# Fitting a helical minibinder to RsfS

A tryptophan, the largest of the amino acids, sits on a β-strand of RsfS, the ribosomal silencing factor from an unclassified Bacillota bacterium. This protein is our target, and the binder is a 68-residue minibinder.

Target sequence: MVRLVIHLLVNLEKLQAELPSTHHAKLAAAAALEKKADDVVLIDMSSVSIMADYFLVCSVHTEGHARGVREAIEESMETSELKLRRREGSDSSGWVLLDWGDIVVHIFRGSEREYYDLEGLWGDAPAVKVEDTRSGDAV

Starting binder sequence: METEEEREKRERKEPAERVFEVLYERRREAGLSEASNRFLRRFVKHMKRVPDAPDDEGFDELERRLDR

Computed backbone of the complex, before any changes:
Amino acid sequence: MVRLVIHLLVNLEKLQAELPSTHHAKLAAAAALEKKADDVVLIDMSSVSIMADYFLVCSVHTEGHARGVREAIEESMETSELKLRRREGSDSSGWVLLDWGDIVVHIFRGSEREYYDLEGLWGDAPAVKVEDTRSGDAV
Amino acid sequence: METEEEREKRERKEPAERVFEVLYERRREAGLSEASNRFLRRFVKHMKRVPDAPDDEGFDELERRLDR
Repeated sequence: MVRLVIHLLVNLEKLQAELPSTHHAKLAAAAALEKKADDVVLIDMSSVSIMADYFLVCSVHTEGHARGVREAIEESMETSELKLRRREGSDSSGWVLLDWGDIVVHIFRGSEREYYDLEGLWGDAPAVKVEDTRSGDAV
Repeated sequence: METEEEREKRERKEPAERVFEVLYERRREAGLSEASNRFLRRFVKHMKRVPDAPDDEGFDELERRLDR
């Protein structure tokens, strides 16, 4: 687990170092993947809005899964000394929002992701599905 | 008397309204601009299109806040 997280972080950091928010977005995505969140998508909002640099969108299946993903993301961001500004929704809700300023995380459960369709709303923003390197790692 | 369907609609609307407040405060923190105003207007119009909110005073009020 630690090696896979480090591998993901090293690859992303080698590509870019121009924004601290890019580094923190990658850490949040890695934390979500570590806890097996599904369909982890990172939306680059910086080219389309000054309100945020990144939105992270991911899916969970149960309340316990939501709690695990949320806690992992919060711990990773706290380790990087980011302070959570706002939280909306509980782990029992279908949509949890975590706001770190330039990074906003959206955790959806069940069909709520498709119902609200934030990805369609910002479909003209660059977006990347973040894959667990282990799923594509034959080495 | 609130039906199951009406309760479900209300429960799905509340998270979207709360998320709007987060994004609205970020707009104020980043400075008021026409681009950020359009961004939020897209959000509100998109949320009004969820299947069960064709006449939603809550989202109409949010739009009015952006137009002032």

That tryptophan is the target's W95, a landmark in a site made of strands, helices and loops. All structures and binding effects here are computed predictions, not measurements. Each candidate is compared with the parent, the best design so far, and substitutions are always in the binder.

## Along the binder's two helices

The first candidate combines R12Y in helix 1 with F43L in helix 2. The starting design has no reliable placement on the target, so neither old residue has contacts we can trust. Predicted affinity falls, and the pair is dropped. The candidate's placement is also uncertain, leaving no structural explanation.

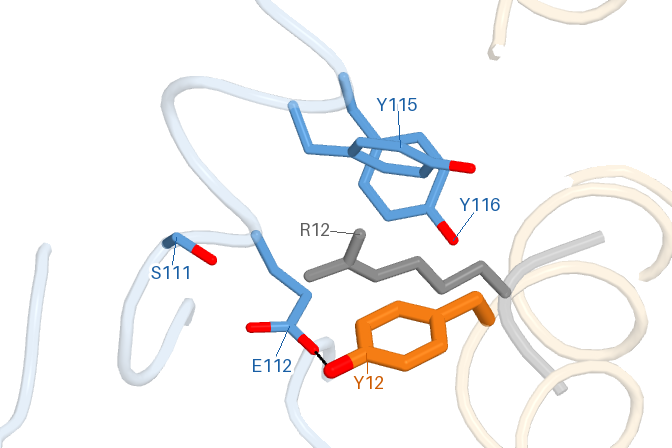
R12Y near target S111, E112, Y115 and Y116, with the old side chain gray, the new one orange and target residues blue. Here and below, any dashes link polar atoms that lie close in one sampled model; the discussion ignores those that don't recur across predictions.

F43K and P51G both alter helix 2, again with no dependable contacts to start from. The predicted affinity falls, so the starting design remains the parent. No definite pose emerges to tell us which substitution is responsible.

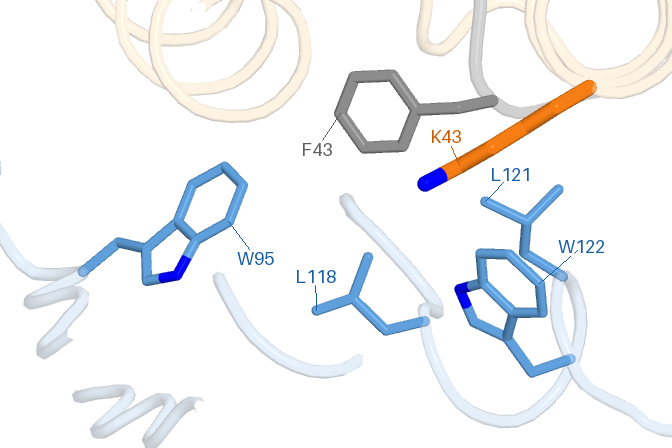
F43K with target W95, L118, L121 and W122.

L23F and R26K lie about a turn apart on helix 1, where the old residues likewise have no established partners. Predicted affinity rises sharply, and both are carried into a new parent, which has a well-defined pose. F23 rests against the target's F55. K26 lies along target M51, forms a salt bridge with D99 and hydrogen-bonds to the backbone of M51 and G101, despite the like charge of nearby R86. An aromatic contact beside a well-satisfied positive charge plausibly fixes the helix in place, though we cannot divide the credit.

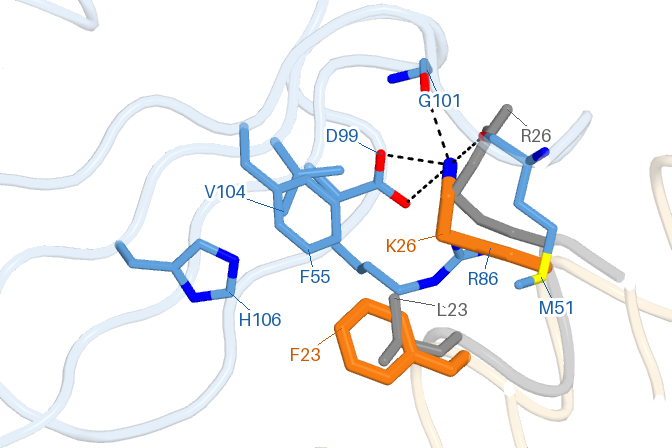
L23F and R26K among target M51, F55, R86, D99 and G101.

Next come R18P in helix 1 and A35H in helix 2. R18 lies against the target's E88 and forms a salt bridge with it, while A35 has no consistent partner. There is a steep fall in predicted affinity, and the parent stays. The pose becomes uncertain. Proline is the likelier cause, since it removes the charge and disrupts helical hydrogen bonding, but it is not tested alone.

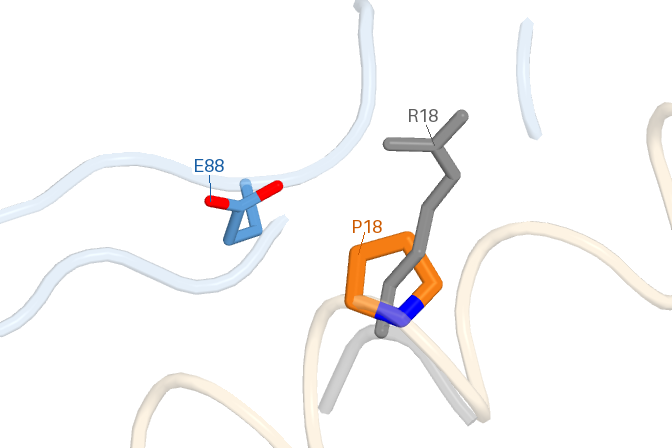
R18P beside target E88.

## The patch around F55 and its borders

F39L and R42H change neighboring turns of helix 2. F39 nestles among target M45, S49, M51, F55 and W122. R42 leans on L121 and W122, hydrogen-bonds to the L121 backbone and pairs with D124. Predicted affinity falls, and neither substitution is kept. L39 reaches only S49 and W122, and H42 only L121. The binder's F23 picks up W122, but that apparently cannot offset the reduced packing and lost polar bonds.

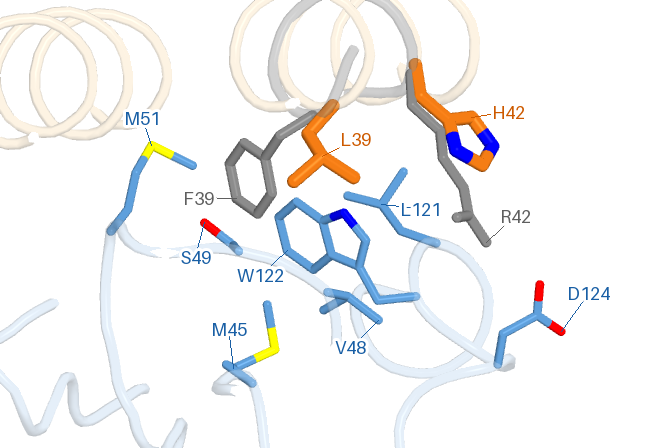
F39L and R42H with target M45, S49, M51, L121, W122 and D124.

F23M replaces the helix 1 ring that meets the target's F55. This candidate falls below the parent in predicted affinity and is set aside. M23 touches both M51 and F55, while the binder's R42 loses its packing against L121. Touching more residues need not mean fitting better: a rigid ring may suit this surface more than a flexible chain.

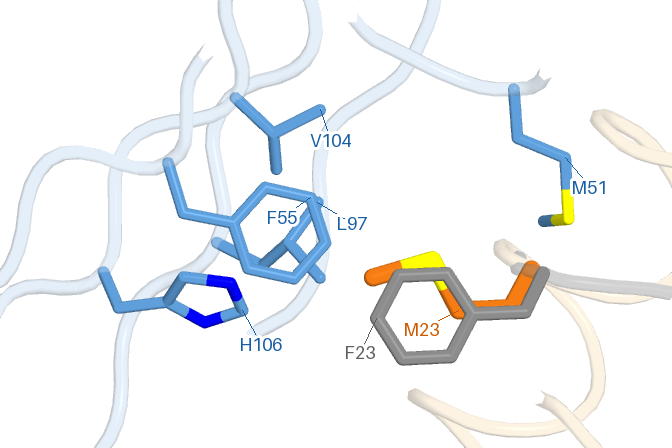
F23M near target M51, F55 and L97.

R27Y exchanges a helix 1 arginine that lies against target M51. Predicted affinity is essentially unchanged, so R27 stays. The tyrosine only grazes M51, and binder R42 again loses its packing with L121. That loss now accompanies a neutral result, so it is probably not what hurts F23M.

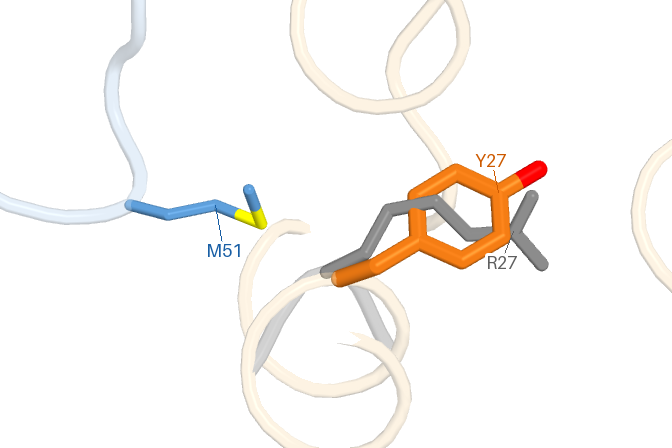
R27Y beside target M51.

E29R and F43N involve both helices. E29 forms a salt bridge with the target's R86, and F43 sits against W95. Predicted affinity falls a long way, and the parent is retained. The candidate has no trustworthy pose. Either change could explain this, since one puts a positive charge near an arginine and the other trades an aromatic contact for a small polar group.

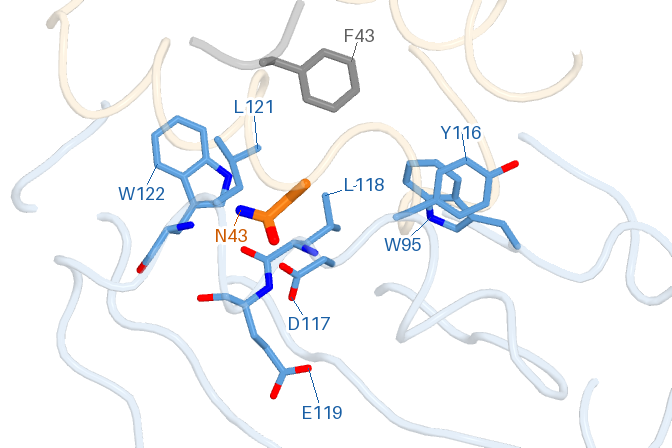
F43N, with the variant laid onto the parent's pose, near target W95, Y116, L118 and W122.

S33E sits in the loop between the binder's helices, where the serine just brushes target I50. The predicted affinity holds level, and the substitution is not adopted. E33 finds no lasting partner, suggesting that this position is peripheral.

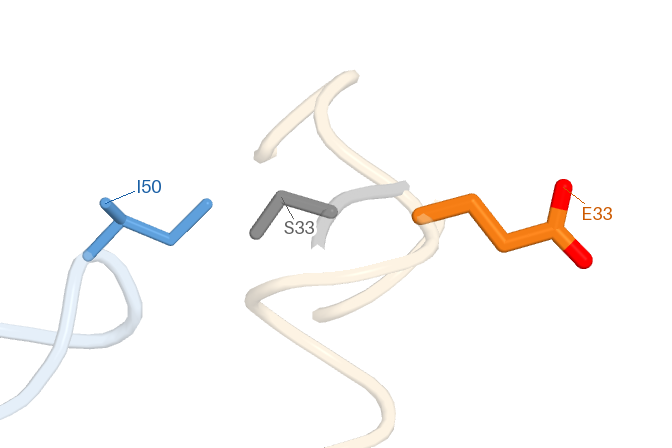
S33E near target I50.

## The acidic residues D99, E112 and E88

K9M and K26W each replace a helix 1 lysine. K9 has no regular contact, whereas K26 engages the target's D99 and the backbone of M51 and G101. A large fall in predicted affinity follows, and both lysines stay. M9 remains out of contact. W26 spreads over M51, A52, F55, D99 and V104 and hydrogen-bonds to D99, but the salt bridge and backbone bonds are gone, and binder F39 loses F55. Position 26 is the probable cause, with bulk a poor exchange for a well-placed charge.

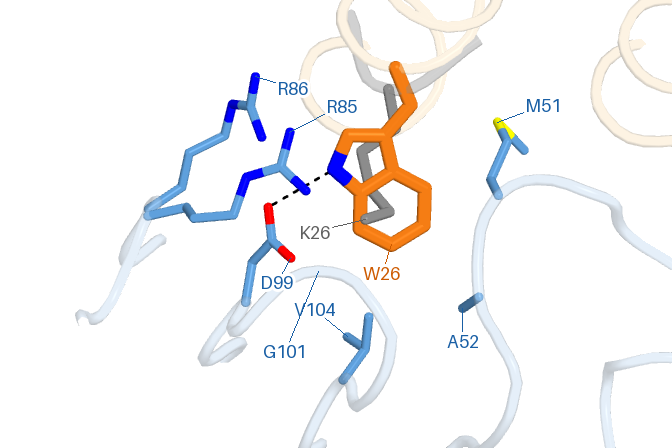
K26W among target M51, A52, D99, G101 and V104.

K26P changes that same lysine, the partner of target D99, on its own. Predicted affinity falls heavily, and K26 is kept. No clear pose survives. Like tryptophan, proline cannot form the salt bridge, and it probably distorts the helix as well.

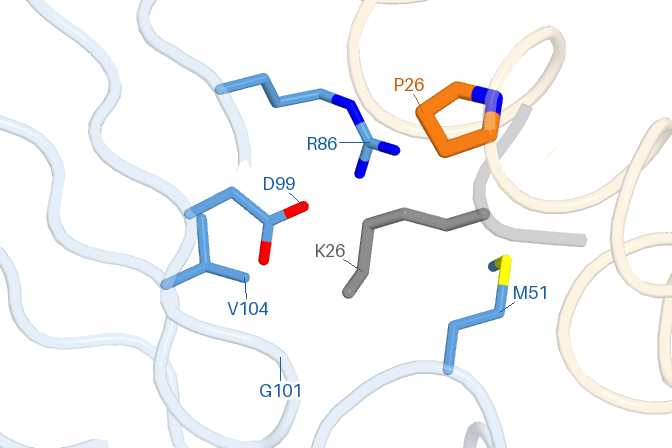
K26P, with the variant laid onto the parent's pose, near target M51, R86, D99 and G101.

The next candidate pairs R12K in helix 1 with H46Y in helix 2. R12 hydrogen-bonds to target S111, forms a salt bridge with E112 and lies against E112, Y115 and Y116. H46 touches D117 and L121 and hydrogen-bonds to the backbone of Y116 and D117. Predicted affinity falls, leaving the parent in place.

K12 keeps Y115 and a hydrogen bond from its own backbone to Y116, but loses S111 and E112. Y46 hydrogen-bonds to D117 and touches D117, G120 and L121, without histidine's bonds to the target backbone. Either loss may matter. Notice that conserving a charge does not necessarily conserve a salt bridge.

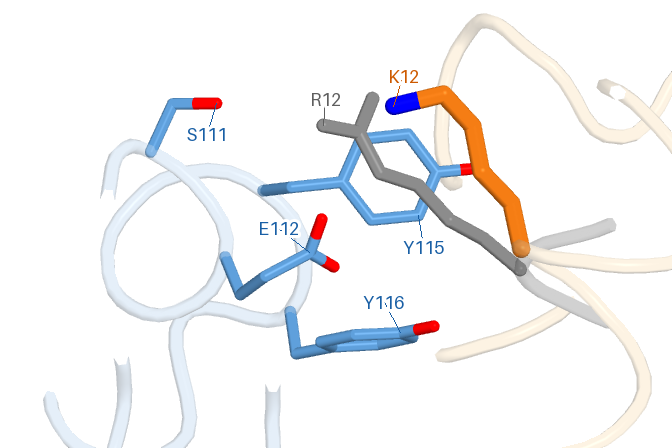
R12K with target S111, E112, Y115 and Y116.

R18A and V22K both face the target's sheet from helix 1. R18 pairs with E88, and V22 fits against R86, E88 and L97. The fall in predicted affinity is large, and the candidate is discarded. Its placement is unresolved. Both candidates lacking R18 fare badly, which is consistent with a useful salt bridge, but crowding a lysine between R86 and L97 could be enough here.

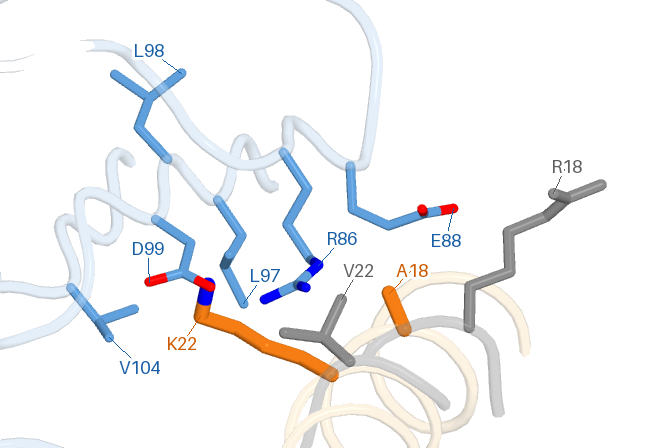
R18A and V22K, with the variant laid onto the parent's pose, near target R86, E88 and L97.

## From Y115 across the sheet to the I50 loop

P51L replaces a helix 2 proline that makes no sustained contact with the target. Predicted affinity rises substantially, and this candidate becomes the parent. L51 settles against target Y115, while the binder's V50 gives up its contact with that ring. Leucine probably supplies better hydrophobic packing and may also steady the helix. The earlier glycine, tried alongside F43K, would offer neither benefit.

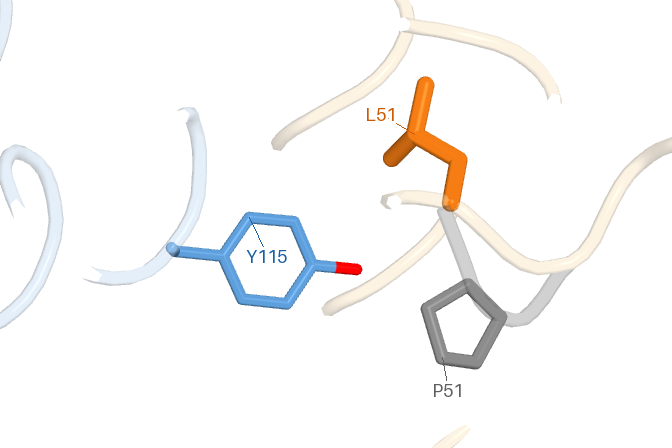
P51L beside target Y115, with the old binder laid onto the new pose.

V19L slightly enlarges a helix 1 residue that rests on target W95 and L97. Predicted affinity falls markedly, so valine stays. L19 keeps W95 but exchanges L97 for L118. Binder P15, F23 and F39 gain contacts, while packing is lost between R18 and target E88, F39 and F55, and R42 and W122. Such widespread rearrangement suggests a snug space where a longer side chain unsettles both helices.

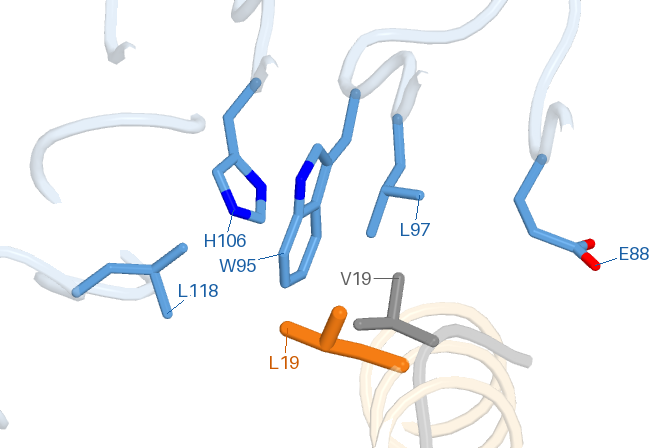
V19L among target W95, L97 and L118.

E25R reverses the charge of a helix 1 residue that lies against the target's R86 and forms a salt bridge with it. Predicted affinity hardly moves, and the parent keeps E25. R25 has no persistent target contact. It may simply turn toward solvent, while binder E29 remains available to pair with R86.

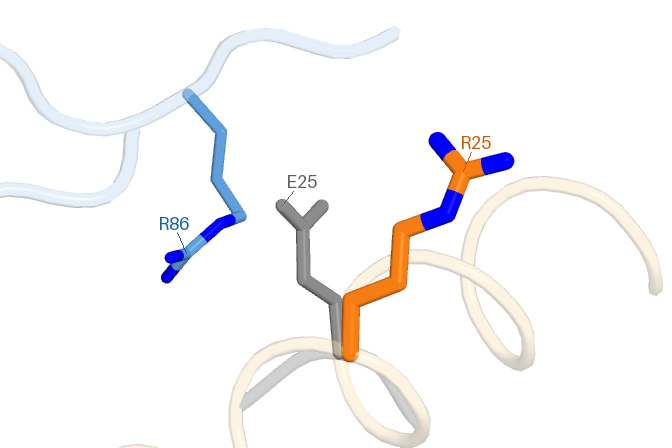
E25R beside target R86.

A35R lengthens a helix 2 residue that only skims target I50. The candidate matches the parent in predicted affinity and is not carried forward. R35 hydrogen-bonds to the backbone of target S46 and S47, and binder A30 gains M51. Meanwhile, binder E25 loses its salt bridge to R86, and R42 its packing against L121. The gains and losses may cancel.

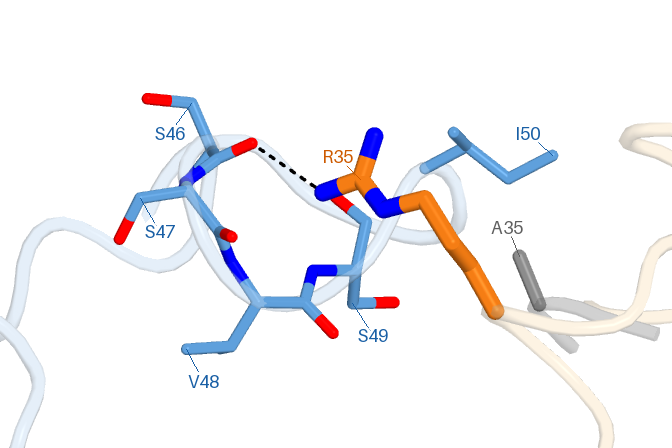
A35R along target residues S46 to I50.

F23D returns to the helix 1 phenylalanine, which in this parent touches target M51, F55 and L97. Predicted affinity falls sharply, and F23 is retained. D23 makes no stable contact and the pose shifts, breaking binder R12's hydrogen bond to S111 and E25's salt bridge to R86. A short, charged side chain presumably cannot cover this hydrophobic patch and is costly to bury there.

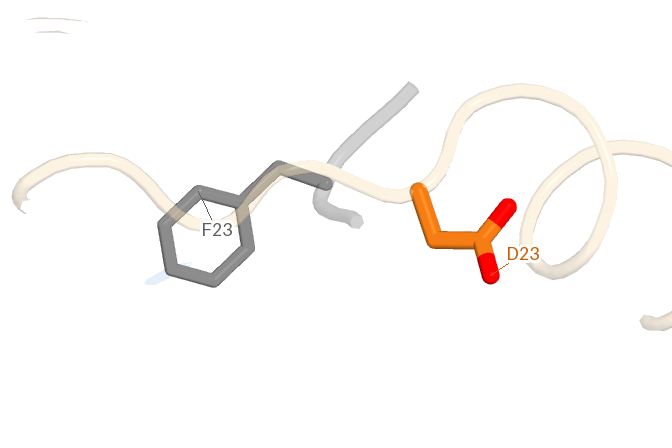
F23D, with the old binder laid onto the new pose and no target residue close enough to be drawn.

## What RsfS wants from a binder

The best design carries L23F, R26K and P51L. Its predicted affinity is far above that of the start, and its interface is confidently modelled.

Final binder sequence: METEEEREKRERKEPAERVFEVFYEKRREAGLSEASNRFLRRFVKHMKRVLDAPDDEGFDELERRLDR

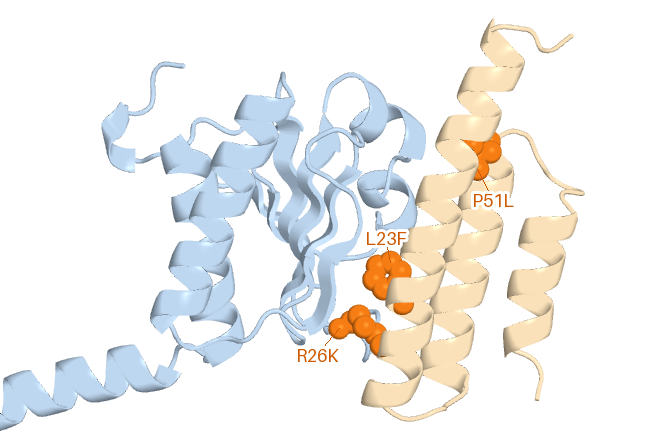
The final complex, with the target pale blue, the binder pale orange and the side chains that differ from the start as orange spheres.

The predictions favor a closely fitted hydrophobic center. Single substitutions support phenylalanine at binder position 23 against target M51, F55 and L97, compact valine at 19 against W95 and L97, and leucine at 51 against Y115. Binder V22, F39 and F43 extend this surface, though they are only changed in pairs.

Around that center, the predictions favor lysine at 26, serving target D99 and the nearby backbone. Paired substitutions give weaker support to binder R12 at target E112, R18 at E88, E29 at R85 and R86, R42 at D124, and H46 at the backbone of Y116 and D117. Binder positions 25, 27, 33 and 35 each tolerate a different side chain without predicted gain.

The changes to avoid, on these predictions, are proline within the contacting stretch of helix 1, charge or a flexible chain at 23, extra length at 19, and aromatic bulk in place of the lysine at 26.